# Minibinder variants against a Leptospirillum gamma-butyrobetaine hydroxylase-like N-terminal domain-containing protein

Target sequence: MTPMPSSVKPVEGRSVLIEWQDGHSSLYENVYLREHCQCAECVHEWTGEKLISRERIPADIRPVSVSAVGNYALSIRFSDGHGTGVYSYELLRKICPCPLCKA

Starting binder, 87 residues: DYRRLYRIIRRQLIEALSNPDPASRRSLKRMARFFKRNFRASPRVRRILNRIINAPNDDWDLDPEEKFMLHMAFLRRMKGLLRRLFQ

Structure prediction before any mutation:
């Protein structure tokens, strides 16, 4: 079973809410999502070293665009001038911070 | 300009990974064969490529993480190739 989002929307300027087709809801802080970007600018292609740190991410960061990538990922561009981040649906479910997912 | 061609290839790949129709499945098979002939692939990506290439009647199935893995692997290689060919 592969959950897909049914909606993605900003909440209170600090978070993104994802509603999933299986009925689950995930609330991610913007900084948390930005920190988990897996693009080539955020993760070194050869070493896997994380190139982004929490201290470089503005606390008031906001998504400026969100779109689907086929049926398997989200593309999210943030307000910090960084290029478009790509997040697989599997990654997003894996990093969901809610108490049930973290259990 | 290589960026226009890259965007076309990206769109075609996303369409091929997302649509179950016969034309899209044939297109993905062609892309998988091209990838296997021209680039190194991790063991997991290679298993995905082989499943696409060898499936009888193109009756393969990929979950979203497998689609994402192939998406990232293919486009990294194509971006590098196109940049070299145009510069």
């Amino acid at each position: 079973m592969t959950p897909m989002p049914s909606s993605v929307k900003p909440v209170e300027g600090r978070s993104v809410l994802i509603e999933w087709q299986d009925g689950h809801s995930s609330l991610y802080e913007n900084v948390y999502l930005r920190e988990h970007c897996q693009c080539a600018e955020c993760v070194h292609e050869w070493t896997g070293e994380k190139l982004i740190s929490r201290e470089r991410i503005p606390a008031d960061i906001r998504p400026v665009s969100v779109s689907a990538v086929g049926n398997y990922a989200l593309s999210i561009r943030f307000s910090d001038g960084h290029g478009t981040g790509v997040y697989s649906y599997e990654l997003l479910r894996k990093i969901c911070p809610c108490p049930l997912c973290k259990a | 300009d290589y960026r226009r061609l890259y965007r076309i290839i990206r769109r075609q790949l996303i369409e091929a990974l997302s649509n179950p129709d016969p034309a899209s499945r044939r297109s993905l098979k062609r892309m998988a064969r091209f990838f296997k002939r021209n680039f190194r692939a991790s063991p997991r990506v290679r298993r995905i490529l082989n499943r696409i290439i060898n499936a009888p009647n193109d009756d393969w199935d990929l979950d979203p993480e497998e689609k994402f893995m192939l998406h990232m692997a293919f486009l990294r290689r194509m971006k590098g190739l196109l940049r070299r060919l145009f510069q």

The site on the target spans strand residues Val69, Tyr72, Ala73, Val86 and Ser88, helical residues Tyr89 to Leu91, and loops carrying Gln38 to Ala40, Glu45, Trp46, Gly70, Asn71 and Thr84. The starting binder meets it with helices 1 and 4.

Nothing here is measured; every structure and outcome is a prediction. Each trial makes one change to the reference, the best design so far, which begins as the starting binder.

## Trial 1: Leu17→Trp

The Leu17→Trp variant is set against the reference, and its predicted binding is far inferior. Leu17, in binder helix 1, rests against target Tyr72. With tryptophan the binder has no reliable placement, which suggests that the large indole does not fit. Leucine stays.

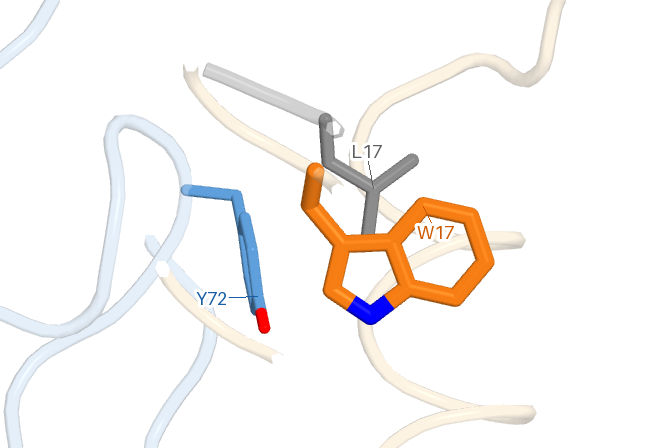
Leu17→Trp beside target Tyr72, with the old side chain gray, the new one orange and the target blue. Throughout, dashed lines are the polar contacts of just the one model drawn; the text counts only contacts that most of the models share.

## Trial 2: His71→Phe

Here His71→Phe is examined, and predicted binding is greatly diminished. His71, in binder helix 4, touches target Tyr72 and hydrogen-bonds to it. Phenylalanine keeps a ring but cannot form that bond, a plausible reason why the variant finds no convincing binding position. Histidine stays.

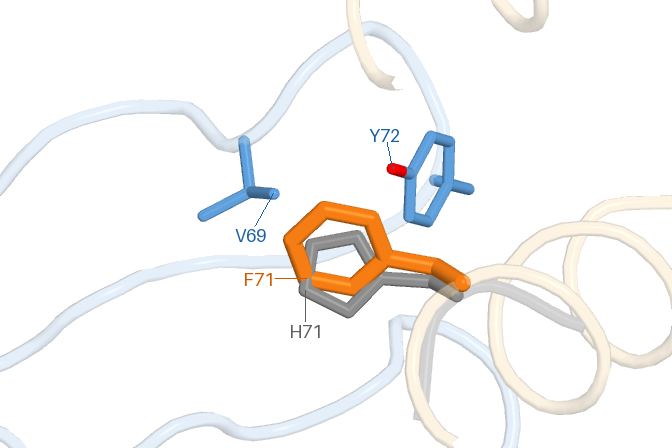
His71→Phe, laid onto the earlier design's pose, with target Val69 and Tyr72.

## Trial 3: Lys67→Leu

If Lys67→Leu goes ahead, the reference is expected to remain the better binder. Lys67 of binder helix 4 lies along target Tyr72 and hydrogen-bonds to target Asn71. With leucine the modelled complex becomes uncertain, perhaps because the branched side chain lacks lysine's reach and polar tip. The change is dropped.

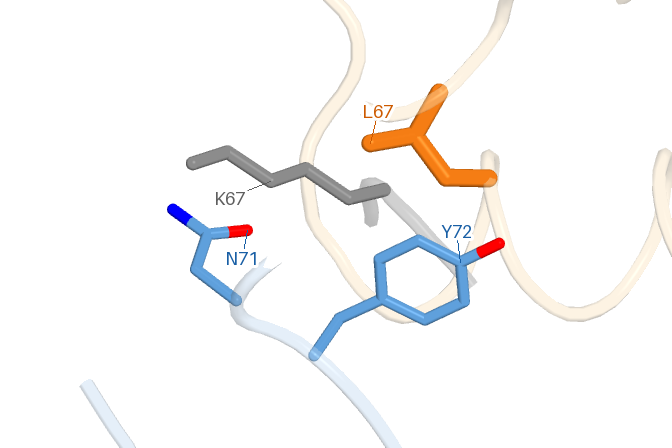
Lys67→Leu with target Asn71 and Tyr72.

## Trial 4: Arg10→Pro

As for Arg10→Pro, the binder ends up with worse predicted binding. Binder Arg10 only grazes target Val69, yet the proline variant cannot be placed with confidence. Proline lacks a backbone amide hydrogen and probably disturbs helix 1, which carries other interface residues. Arginine stays.

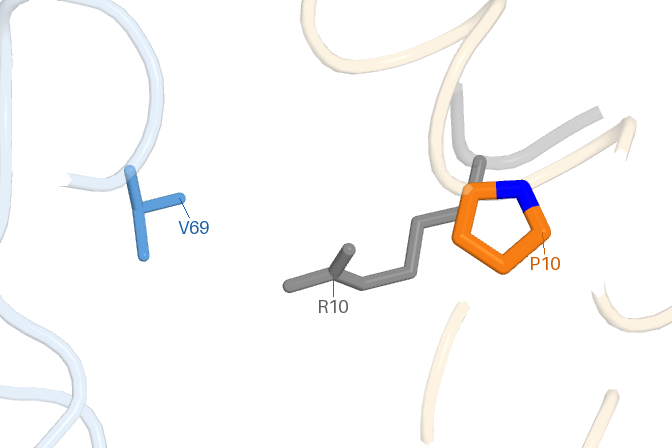
Arg10→Pro with target Val69.

## Trial 5: Leu17→Val

Should Leu17→Val be adopted, the target is predicted to be held about equally tightly. Valine preserves the contact with target Tyr72, though binder Ser18 loses its hydrogen bond to the backbone of target Asn71. A smaller aliphatic side chain appears sufficient, but without a gain the reference is unchanged.

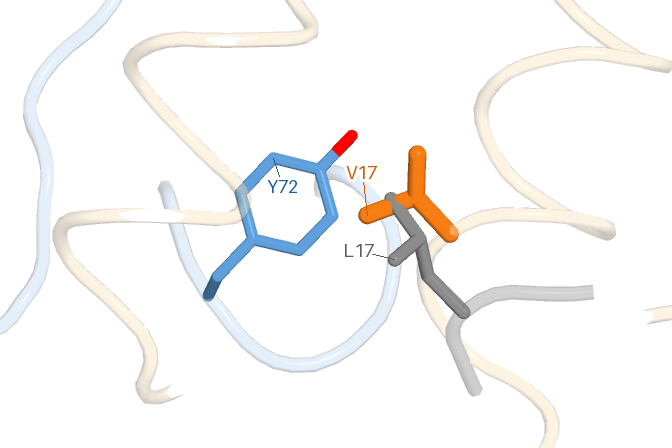
Leu17→Val with target Tyr72.

## Trial 6: Phe68→Val

Compared with the reference, the Phe68→Val variant is far superior in computed binding. In binder helix 4, Phe68 sits on target Ala73, Val86 and Ser88; valine keeps the latter two and trades Ala73 for Tyr72. Binder Glu65 gains a salt bridge to target Lys94, and binder Met72 reaches target Gln38.

Meanwhile, binder Ser18 and Lys67 lose their hydrogen bonds to target Asn71, and binder His71 loses its packing against target Tyr72. Removing the bulky ring may let the helix settle more favorably. Val68 is carried forward.

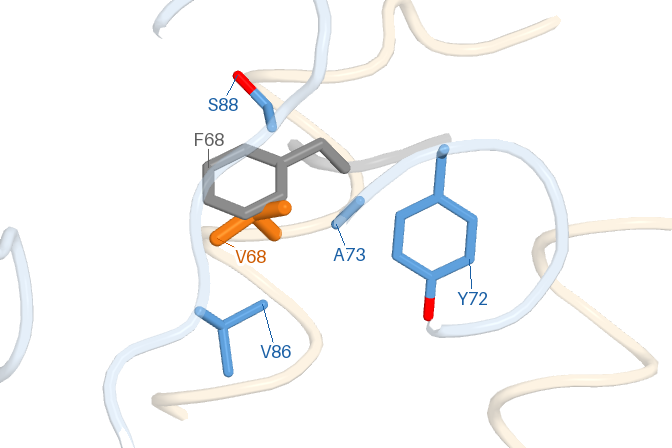
Phe68→Val with target Tyr72, Ala73, Val86 and Ser88.

## Trial 7: Pro43→Tyr

This trial examines Pro43→Tyr, which diminishes predicted binding. Pro43, in binder helix 3, lies against target Trp46, whereas tyrosine finds no lasting partner. The bridge from binder Glu65 to target Lys94 also disappears. Proline's compact ring probably suits the indole better, and it stays.

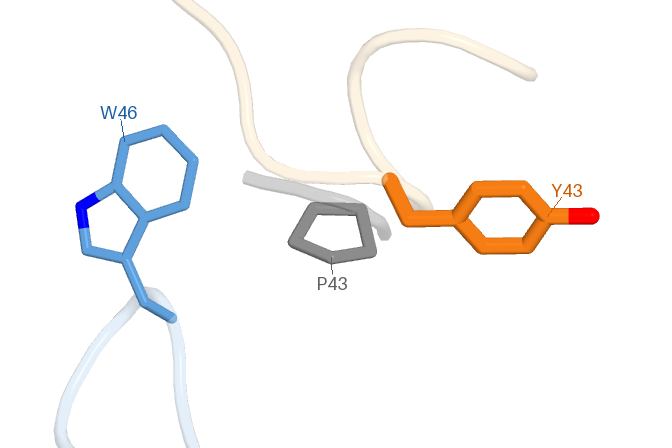
Pro43→Tyr with target Trp46.

## Trial 8: Met72→Phe

If Met72→Phe is made, the reference is predicted to be much the better binder. Both side chains reach from binder helix 4 to target Gln38, Cys39 and Val86, but the variant loses the bridge from binder Glu65 to target Lys94. Contacts alone hardly explain so large a drop; a rigid ring may fit poorly where methionine can bend. Methionine stays.

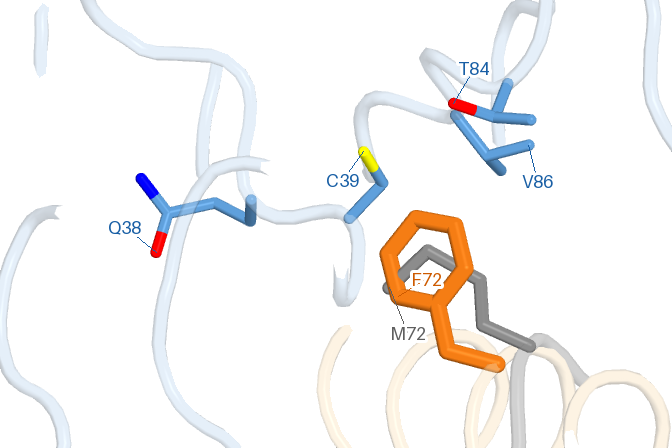
Met72→Phe with target Gln38, Cys39, Thr84 and Val86.

## Trial 9: Ile14→Thr

With Ile14→Thr, the design ends up binding worse in the prediction. This position in binder helix 1 still touches target Val69. Binder Ser18 even regains its bond to the target Asn71 backbone, and binder Pro64 meets target Glu90. The likely cost is a smaller, more polar side chain against a hydrophobic partner. Isoleucine stays.

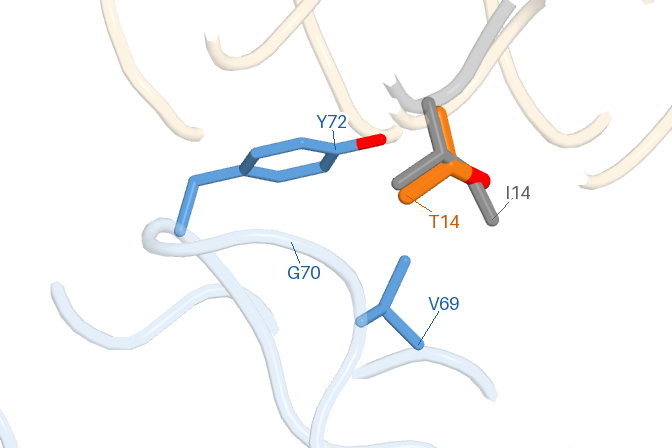
Ile14→Thr with target Val69, Gly70 and Tyr72.

## Trial 10: Val68→Gly

Should Val68→Gly be adopted, the modelled hold on the target is about as tight as before. Binder Val68 contacts target Tyr72, Val86 and Ser88, while glycine only brushes the first two. Binder His71 now leans on those two, and binder Ser18 bonds to the target Asn71 backbone, possibly compensating. The earlier gain thus seems to owe more to removing phenylalanine than to adding valine. The reference keeps Val68.

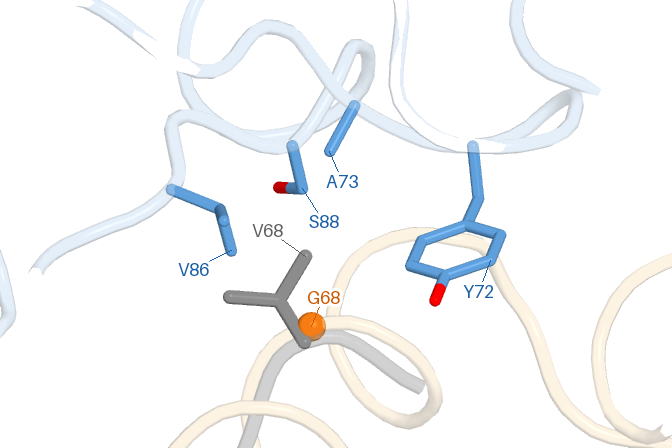
Val68→Gly with target Tyr72, Ala73, Val86 and Ser88.

## Trial 11: Ser42→Asn

Set against the reference, the Ser42→Asn variant is essentially indistinguishable in predicted binding. Ser42, in a binder loop, touches target Glu45 and Trp46. Asparagine keeps the Trp46 contact and hydrogen-bonds to the Glu45 backbone, while binder Ser18 bonds to the target Asn71 backbone. These bonds may only replace ones made with water. Serine stays.

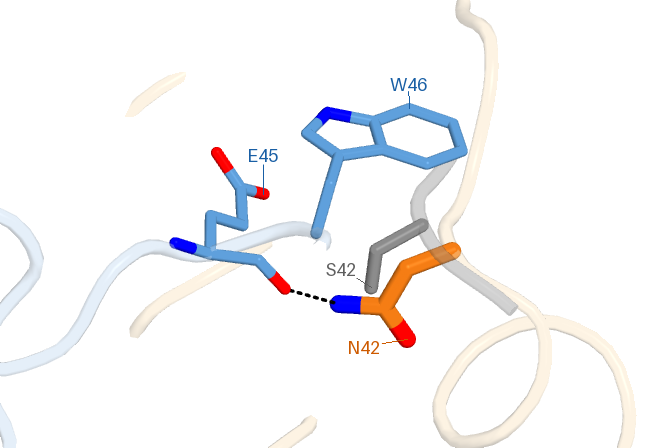
Ser42→Asn with target Glu45 and Trp46.

## Trial 12: Glu65→Gln

Here Glu65→Gln is examined, and predicted binding is enhanced. Glu65 in binder helix 4 forms a salt bridge with target Lys94 but sits near the negative charge of target Glu90. Glutamine gives up the bridge, keeps a backbone hydrogen bond to Glu90 and adds a hydrogen bond to target Ser88. Relief of repulsion and the new bond plausibly outweigh the loss. Gln65 joins Val68 in the reference.

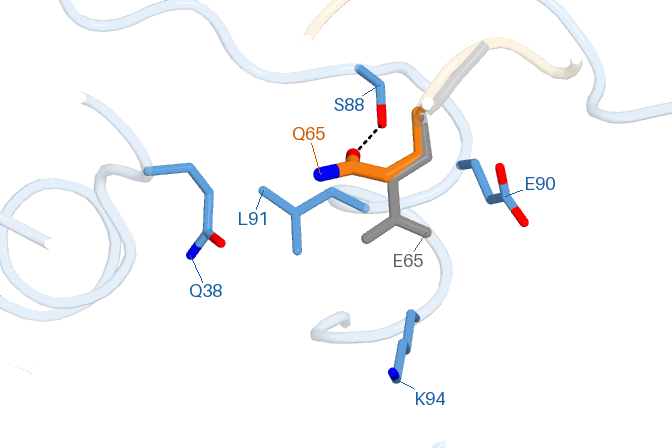
Glu65→Gln with target Ser88, Glu90 and Lys94.

## Trial 13: Arg77→Ile

If Arg77→Ile goes ahead, the reference remains the better binder by prediction. Arg77, in binder helix 4, forms a salt bridge with target Glu45, while isoleucine makes no persistent contact. Binder Ser18 bonds to the target Asn71 backbone and binder Gln65 settles against target Ser88, but these apparently cannot replace the charge pair. Arginine stays.

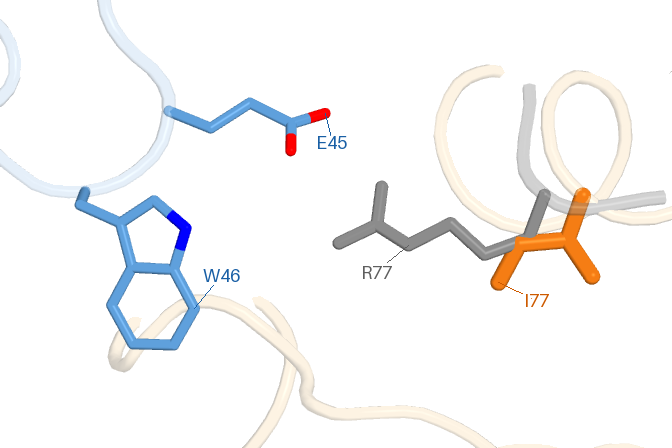
Arg77→Ile with target Glu45 and Trp46.

## Trial 14: Leu17→Gln

As for Leu17→Gln, computed binding comes out worse. Glutamine keeps leucine's contact with target Tyr72 and adds a hydrogen bond to it, but binder His71 loses its own bond to that tyrosine. The amide may compete with the histidine while offering the ring a less hydrophobic surface. Leucine stays.

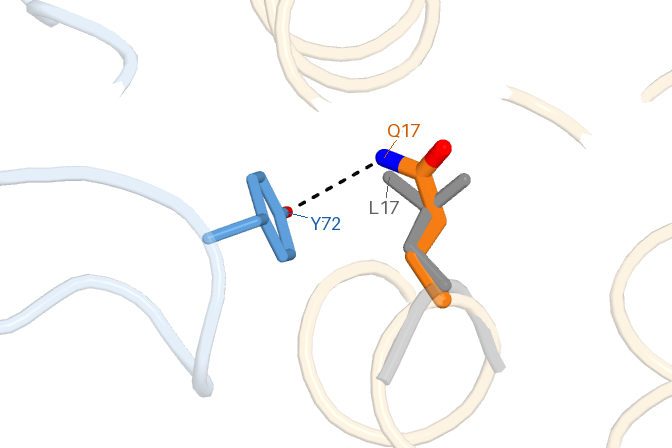
Leu17→Gln with target Tyr72.

## Trial 15: Arg44→Ala

Should Arg44→Ala be adopted, the target is expected to be held about as firmly. Neither residue at this position in binder helix 3 engages the target consistently, which fits the neutral result. The reference is unchanged.

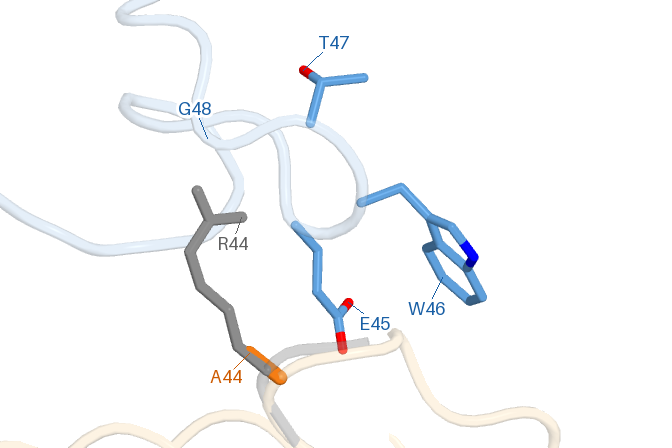
Arg44→Ala with target Glu45, Trp46, Thr47 and Gly48.

## Trial 16: Pro64→Ser

The Pro64→Ser variant is set against the reference, and its predicted binding is superior. Pro64, at the start of binder helix 4, only skims target Tyr72, Ser88 and Glu90. Serine rests against Tyr72 and hydrogen-bonds to the Glu90 backbone.

Binder Ser18 regains its bond to the target Asn71 backbone, and binder Asp63 meets target Glu90. Binder Gln65 presses against target Ser88 but loses its backbone bond to Glu90. A small hydrogen-bond donor probably seats this helix end more closely than proline can. Ser64 is kept.

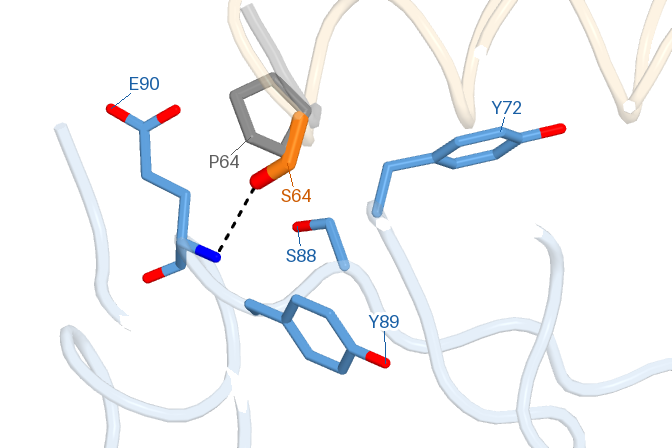
Pro64→Ser with target Tyr72, Ser88, Tyr89 and Glu90.

## The resulting design

The best design of the series carries Phe68→Val, Glu65→Gln and Pro64→Ser. It is predicted to bind far better than the starting binder, and its interface is modelled with confidence.

Final sequence: DYRRLYRIIRRQLIEALSNPDPASRRSLKRMARFFKRNFRASPRVRRILNRIINAPNDDWDLDSQEKVMLHMAFLRRMKGLLRRLFQ

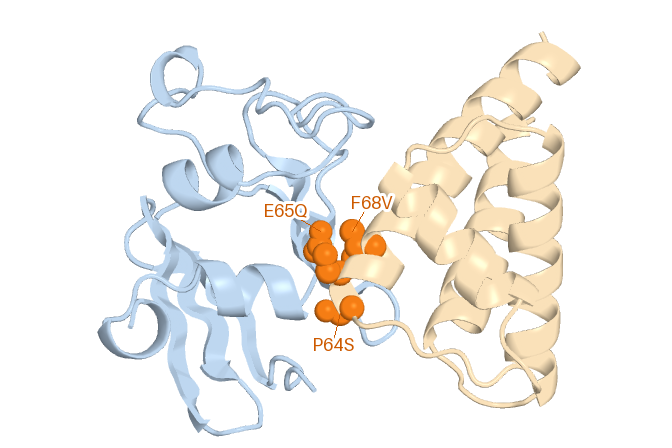
The whole final complex, with the target pale blue, the binder pale orange and side chains that differ from the start as orange spheres.

## What this target wants from a binder

The predictions favor surrounding target Tyr72 with a modest aliphatic side chain at binder position 17, a long, polar-tipped Lys67 and a hydrogen-bonding His71. Nearby, hydrophobic binder Ile14 suits target Val69. Over target Val86, they favor a small residue at binder position 68 and flexible methionine at 72.

Near target Ser88 and Glu90, neutral polar residues fare best at binder positions 64 and 65. At the target's Glu45 and Trp46 loop, binder Pro43 against the indole and Arg77 paired with the carboxylate are favored. Binder Arg40 and Arg76 also contact this loop, though their contributions are untested.

The predictions argue against large aromatic replacements at binder positions 17, 43 and 72, phenylalanine at 68 or 71, polar residues at 14 and 17, aliphatic ones at 67 and 77, a negative charge at 65, and proline at 10 within helix 1. They reward fit and compatible charge more consistently than an added hydrogen bond alone.